Substitutions at the interface of a nanobody designed against MqsR

MqsR (motility quorum-sensing regulator) is the toxin of a toxin-antitoxin system, and the target here was a version from Bacilli. The site comprised a short helix with the loop and strand on either side, a hydrophobic patch on neighbouring strands, and an acidic loop. All structures and effects on binding described here came from computational prediction, and none was measured in the laboratory.

Target sequence: MAAFNGATQAQVEDILKKIVDCIHRGNDHFIFLAQRDKNEATLLELGFRAADVRRIVEEELTYEDYYRGSNPNGSSNVPPRLLNSDMWEFGKVVTGNETMEVYIKFSFIEDNDGPFTCCVSFHKPDRTITYPLKAS

Starting nanobody sequence: EVQLVESGGGVVQPGGSLRLSCAASGFTIGSYIIYWYRQAAGIERELIASIRTDGKTGYVDSVKGRFTISRDNSENTMYLQMNSLRAEDTGLYYCAAINVRINSLYPDYWGQGTLVTVSS

Predicted starting complex, target first:
């Protein structure tokens, strides 16, 4: 079945607040997979470090950047901590050494120790990103 | 010393049920996510189920609806109830653990495994 892309503005704003809360709580609550090949290649092209990714997530992502989600993550090749997490996907035009559209994916979990999120993807898109909440 | 010990494996007929246990020692399970993996002969170990510290469960599609993971914090033990067993479920079953207070995506602790054989 196609991935769900029907979240409301309020739902996307809520998840973005929770993701930013994870960043503010520190490394126990937020991980970016900087060393994934696609992520690493994109950071090199942009001249970005992991701190730039956190800044964009914290300061620049809005509900208009929403692409898809939430969608369950049940794949057997996902790290076990992220099994059945809620996946949220975004697109964003970013500017570093050059300007490009990047695909951004979070896996989000909440448990007794508070929220946890992994920014799994920050790289050039493999497919066209659509923006259901962006004003035309 | 952290130890995870699986038990409850055995021989069962197709369509049958089996309950595996994973007993923890050297720590209390309250801050740990517990996972069950299985490994069939000639195949890489696969994740099949998880239970988080708040009791939320996760399953891969191949076992969803047939297997149930649970935890009993008072006994420091986790369980895997396996129903409607098939020959393809034969393998060595492991439990594994992540401390949620450590920012890790993969288990650091593993049991030795308990063998499940589904045969007629």
């Amino acid at each position: 079945m196609a991935a769900f892309n029907g979240a409301t503005q309020a739902q996307v704003e809520d998840i973005l607040k929770k993701i930013v809360d994870c960043i503010h709580r520190g490394n126990d609550h937020f991980i970016f997979l900087a060393q994934r090949d696609k992520n690493e290649a994109t950071l090199l092209e942009l001249g970005f470090r992991a701190a730039d990714v956190r800044r964009i997530v914290e300061e620049e992502l809005t509900y208009e950047d929403y692409y898809r989600g939430s969608n369950p993550n049940g794949s057997s090749n996902v790290p076990p901590r992220l099994l059945n997490s809620d996946m949220w996907e975004f697109g964003k035009v970013v500017t570093g050494n050059e300007t490009m559209e990047v695909y951004i994916k979070f896996s989000f979990i909440e448990d007794n120790d508070g929220p946890f999120t992994c920014c799994v993807s920050f790289h050039k898109p493999d497919r066209t990103i659509t923006y259901p909440l962006k004003a035309s | 010393e952290v130890q995870l010990v699986e038990s409850g494996g055995g021989v069962v007929q197709p369509g049958g049920s089996l309950r595996l246990s994973c007993a923890a020692s050297g720590f209390t399970i309250g801050s740990y996510i517990i996972y069950w993996y299985r490994q069939a002969a000639g195949i890489e170990r696969e994740l099949i189920a998880s239970i988080r510290t708040d009791g939320k469960t996760g399953y891969v599609d191949s076992v969803k609806g047939r297997f149930t993971i649970s935890r009993d914090n008072s006994e420091n033990t986790m369980y895997l109830q396996m129903n409607s067993l098939r020959a393809e479920d034969t393998g060595l079953y492991y439990c594994a653990a992540i401390n949620v207070r450590i920012n890790s995506l993969y288990p650091d602790y593993w049991g030795q495994g308990t063998l499940v054989t589904v045969s007629s």

Residues were numbered sequentially along each chain, without an antibody numbering scheme. Each mutant was compared with the template, meaning the best design up to that point, which was initially the starting nanobody.

L105Y, in CDR3, was expected to reduce affinity. The leucine lay against target residues I31, P79, R81, L82 and F116, and shared a main-chain hydrogen bond with R81. The mutant could not be placed reliably on the target, perhaps because this largely nonpolar pocket had no room for a phenol ring.

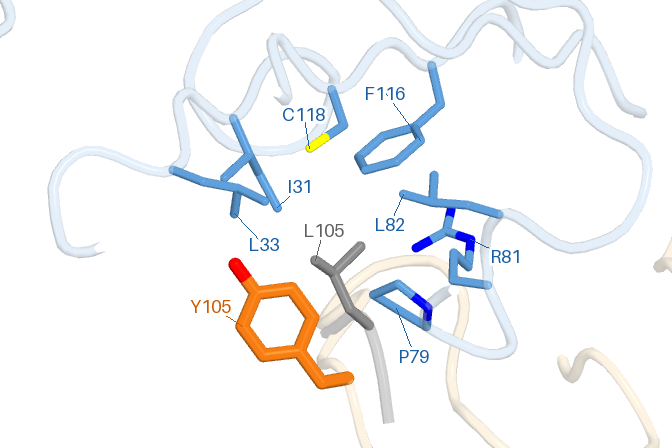
L105Y laid onto the template's pose, with the old side chain in gray, the new one in orange and target residues, including I31, P79, R81 and F116, in blue. Each close-up shows one of several predicted models, with close polar atoms joined by dashes; the discussion ignores those that don't recur across predictions.

L105G also lowered the expected affinity, and its binding mode was uncertain. Glycine presumably left the pocket empty and loosened the backbone that bonded to target R81.

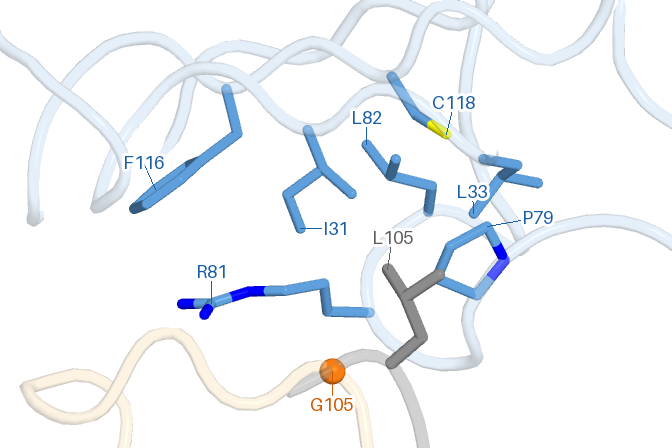
L105G with target residues including I31, R81, L82 and F116.

At the adjacent CDR3 position, S104Y was predicted to reduce affinity. The serine had used its backbone to hydrogen-bond to target R81. No dependable complex emerged with tyrosine, whose bulk may have disturbed the shape of the loop.

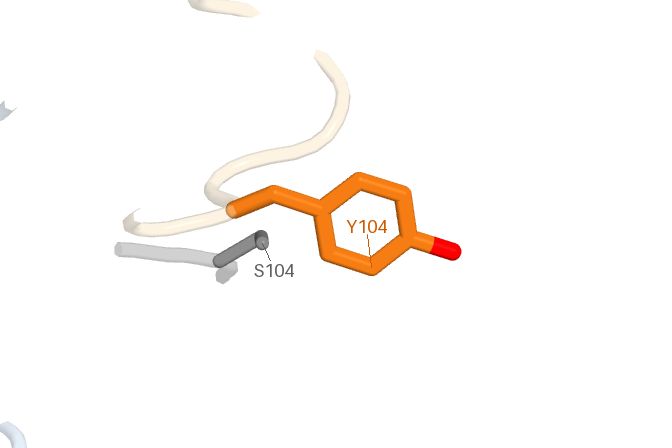
S104Y, with no target residue near enough to be drawn.

Lower affinity was likewise expected for Y106A in CDR3. The tyrosine rested on target P79 and P80, a favourable pairing of an aromatic face with proline rings. Alanine probably could not cover that surface, although its placement was too uncertain to show this.

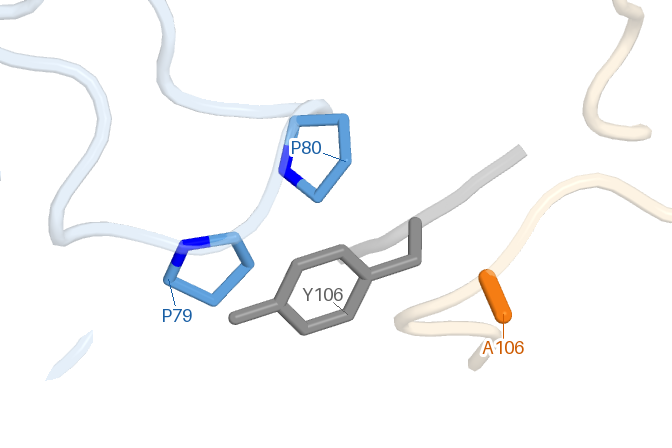
Y106A beside target P79 and P80.

L105I was expected to reduce affinity despite preserving size and hydrophobicity. The mutant had no well-defined binding mode. Isoleucine branches closer to the backbone than leucine, so the pocket by target I31 and F116 appeared to select for shape as well.

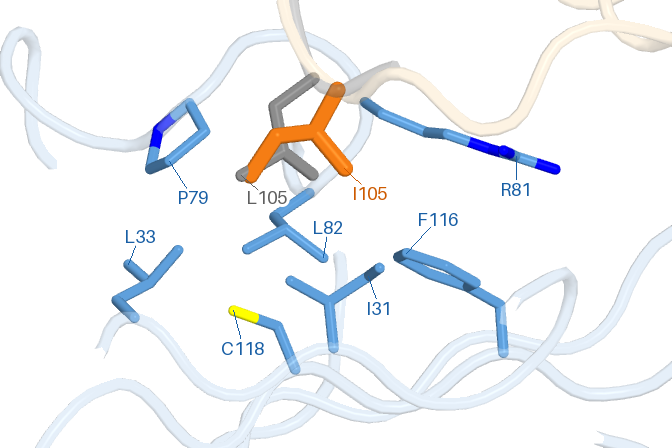
L105I among target residues including I31, P79 and F116.

The CDR3 substitution R101M reduced predicted affinity. The arginine only grazed target D28 and D113, and the mutant could not be positioned with confidence, so direct contacts explained little. Loss of longer-range attraction to these acidic residues was one possibility.

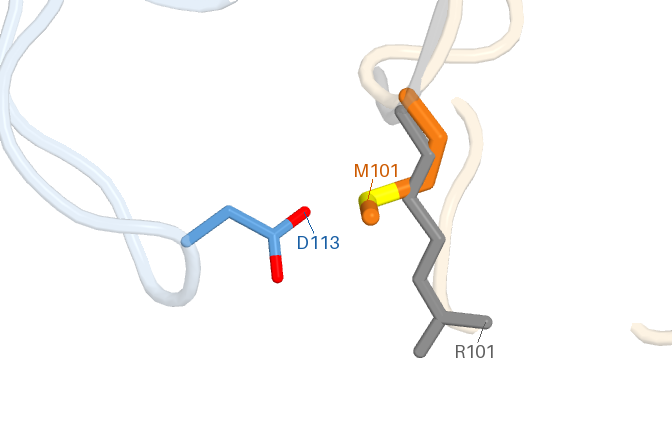
R101M laid onto the template's pose, near target D113.

D54N, in CDR2, was expected to enhance affinity. The aspartate had sat against target D111, whereas asparagine hydrogen-bonded to the backbone of target E110. Binder R101 also came into contact with target D113. The neutral amide plausibly relieved repulsion from the acidic loop while supplying a hydrogen-bond donor. This mutant became the template.

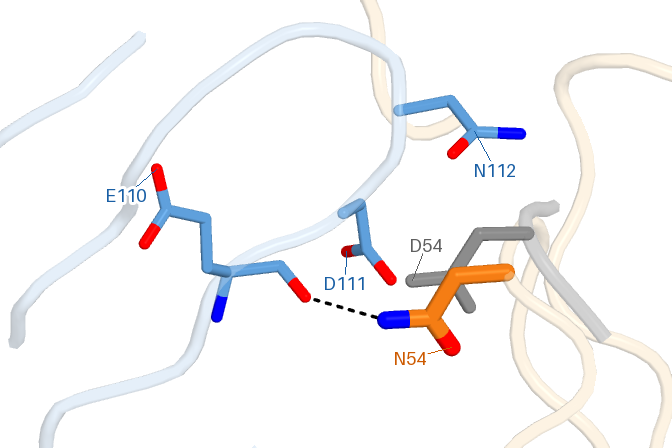
D54N with target E110, D111 and N112.

For R52T, also in CDR2, the prediction was reduced affinity. Although close to the like charge of target R81, the arginine had hydrogen-bonded to the target backbone at R81 and L83, leaned on I109 and formed a salt bridge with D111. Threonine scarcely reached D111, and a new contact between that residue and binder N54 apparently did not compensate.

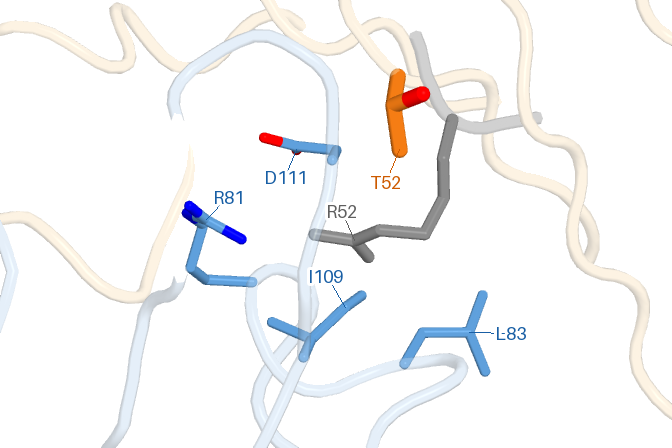
R52T with target R81, L83, I109 and D111.

Y106D was expected to reduce affinity sharply, and gave no reliable complex. A small, charged side chain that prefers water was probably a poor replacement for the ring covering target P79 and P80.

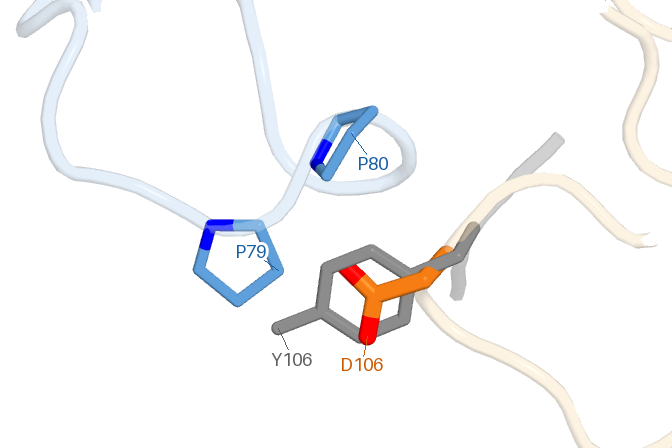
Y106D beside target P79 and P80.

Predicted affinity fell with V100P in CDR3. The contact between valine and target D113 gave way to a backbone hydrogen bond with target R81. Binder Y59 and I102 gained backbone hydrogen bonds to target N84 and R81, respectively, and binder R52 settled against target D111. These gains did not explain the result, which may have reflected strain imposed by proline.

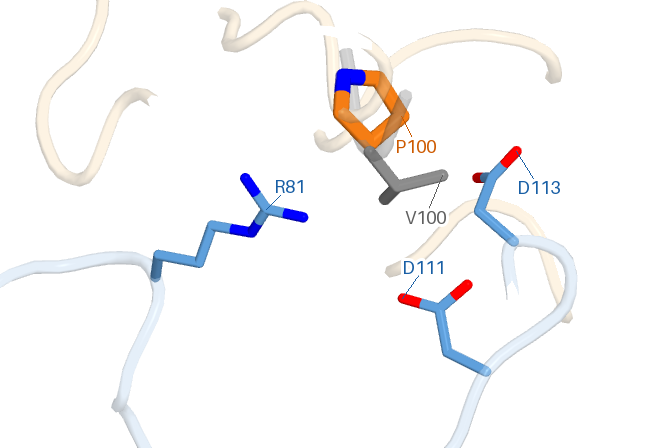
V100P with target R81, D111 and D113.

Y106F was expected to reduce affinity. Phenylalanine still covered target P79 and P80, but binder R101 lost its contact with target D113. The tyrosine hydroxyl thus seemed to matter, perhaps by influencing the loop's position, although no hydrogen bond to the target accounted for it.

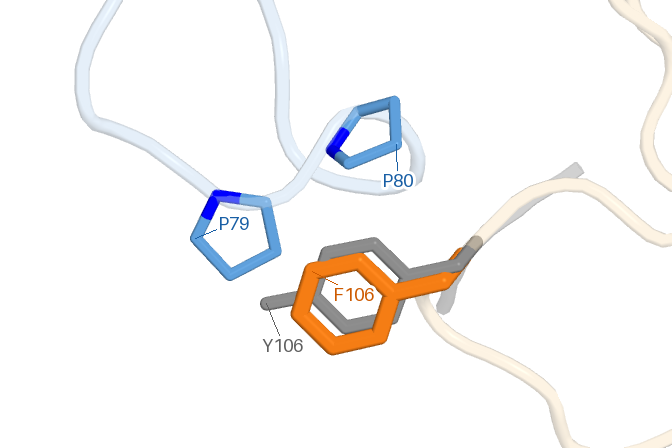
Y106F beside target P79 and P80.

A large drop in affinity was predicted for I33W in CDR1. The isoleucine had lain against target R81, and the mutant's placement was unresolved. The much larger indole may have crowded this arginine, around which several binder residues gathered.

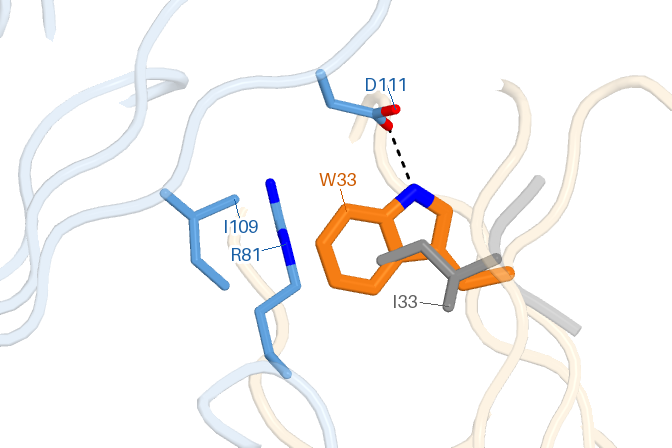
I33W with target R81, I109 and D111.

Y106G, too, was expected to reduce affinity greatly, with no trustworthy binding mode. Glycine offered target P79 and P80 no side chain and probably made CDR3 more flexible. Tyrosine therefore ranked above alanine, aspartate, phenylalanine and glycine here.

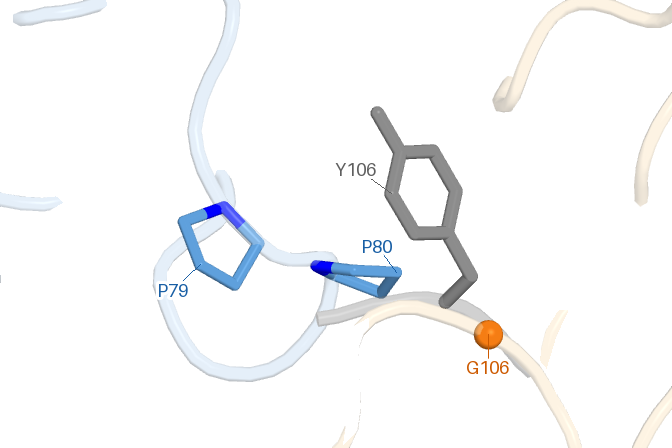
Y106G beside target P79 and P80.

S104P was expected to enhance affinity. In the current template the serine only brushed target R81, whereas proline formed a backbone hydrogen bond to it and nestled against target I31 and F116. The ring probably added nonpolar contact while stiffening the loop in a suitable shape. Elsewhere, binder R52 moved away from the charge of target R81, bonded to the backbone of target N84 and exchanged its salt bridge with target D111 for simple packing. Binder T53 gained a backbone hydrogen bond to D111, while binder V100 lost contact with target D113. The mutant, carrying D54N and S104P, became the template.

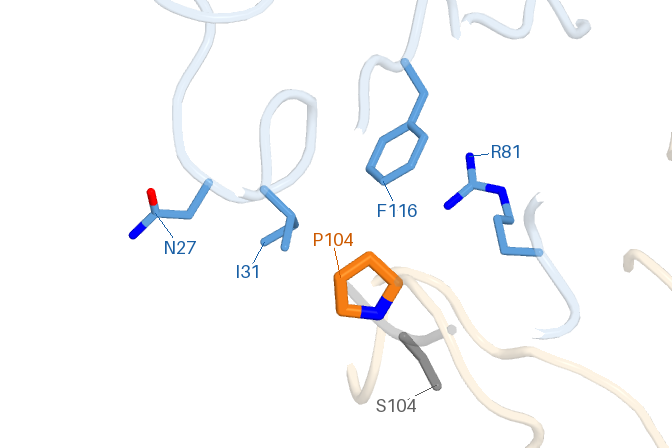
S104P with target N27, I31, R81 and F116.

Enhanced affinity was also predicted for I98L in CDR3. Both side chains touched target R81, so the benefit may have been indirect, arising from a shift of the loop. Binder V100 regained its contact with target D113 and binder R101 formed a salt bridge to the same residue, although framework V60 parted from target S76. I98L was carried forward in the template with D54N and S104P.

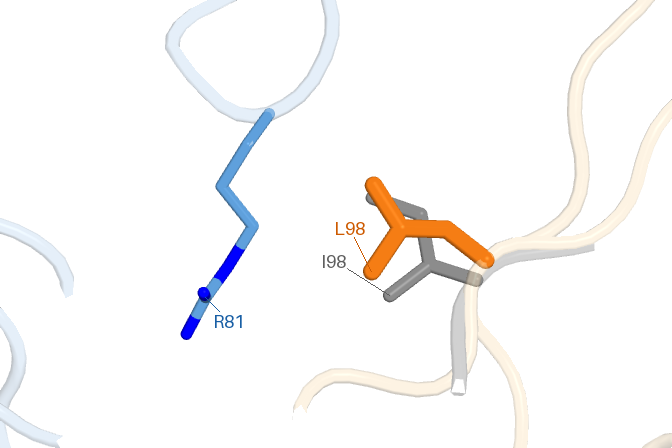
I98L beside target R81.

V100D was expected to reduce affinity substantially. Valine had contacted target R81 and D113, whereas aspartate placed a negative charge next to D113, making repulsion the likely cause. The salt bridge from binder R101 disappeared, as did the contact of binder P104 with target F116. Renewed contacts of binder V60 and L105 with target S76 and L82, respectively, were evidently insufficient.

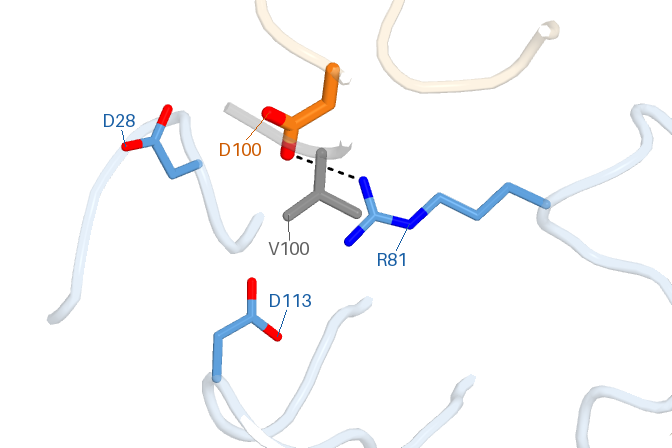
V100D with target D28, R81 and D113.

L105V brought a steep fall in predicted affinity. In this template, leucine lay against target P79 and F116 and retained its main-chain bond to R81. The mutant could not be placed reliably, but the shorter, beta-branched valine probably fitted poorly, consistent with the preference for leucine over tyrosine, glycine and isoleucine.

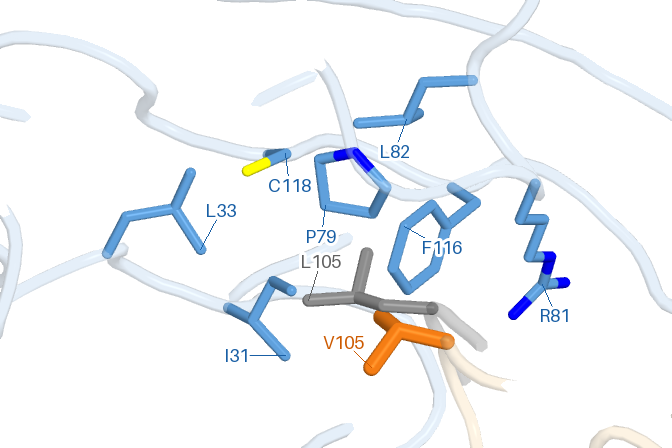
L105V among target residues including I31, P79, R81 and F116.

T53Y, in CDR2, was expected to reduce affinity markedly. Threonine had made backbone hydrogen bonds to target D111 and N112 and a further hydrogen bond to D111, whereas tyrosine merely rested on N112. Binder R52 lost its bond to target N84 and its packing against D111, and target R81 lost contact with binder I33 while gaining one with binder L105. The bulky ring may have pushed CDR2 away from the acidic loop.

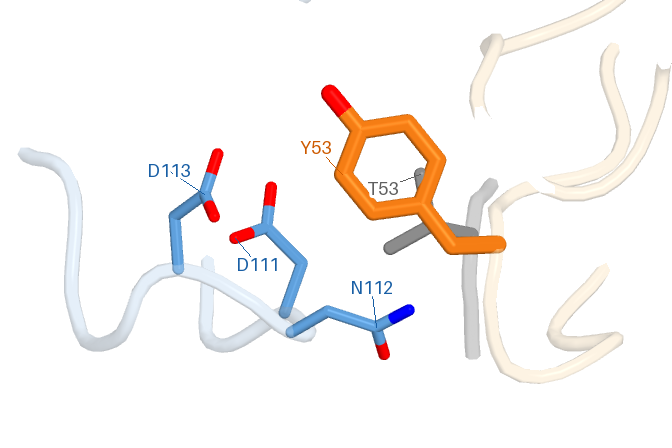
T53Y with target D111, N112 and D113.

The best design of the series combined D54N, S104P and I98L. It ranked far above the starting nanobody in predicted binding, and its interface was modelled with confidence.

Final nanobody sequence: EVQLVESGGGVVQPGGSLRLSCAASGFTIGSYIIYWYRQAAGIERELIASIRTNGKTGYVDSVKGRFTISRDNSENTMYLQMNSLRAEDTGLYYCAALNVRINPLYPDYWGQGTLVTVSS

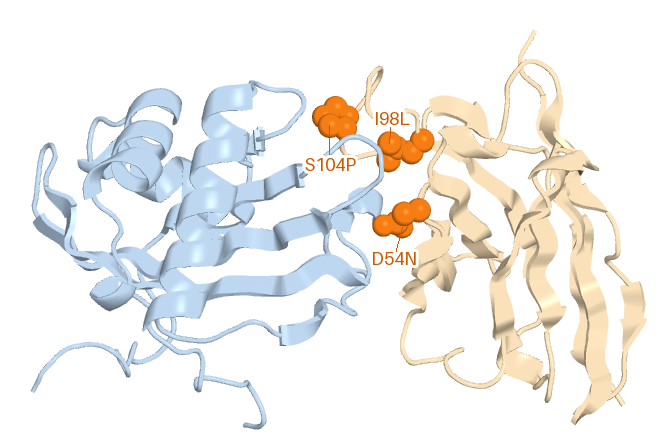
The final complex, with the target in pale blue, the binder in pale orange and the side chains of N54, L98 and P104 as orange spheres.

Overall, the predictions favoured a binder that enclosed target P79 to R81 and the adjoining I31 and F116 with closely fitting, largely nonpolar side chains. In CDR3, this meant leucine at 98 and 105, proline at 104 and tyrosine at 106, supported by isoleucine at 33 in CDR1. Binder Y35, L47 and P107 also contacted target P80, but were not varied. Along the acidic stretch from target E110 to D113, the preferred binder residues were arginine at 52 and 101, small neutral hydrogen-bonding residues at 53 and 54 (threonine and asparagine), and valine at 100. The predictions disfavoured negative charge at binder positions 54, 100 and 106, large aromatic rings at 33, 53, 104 and 105, proline at 100, loss of either arginine, and even conservative replacement of L105 or Y106.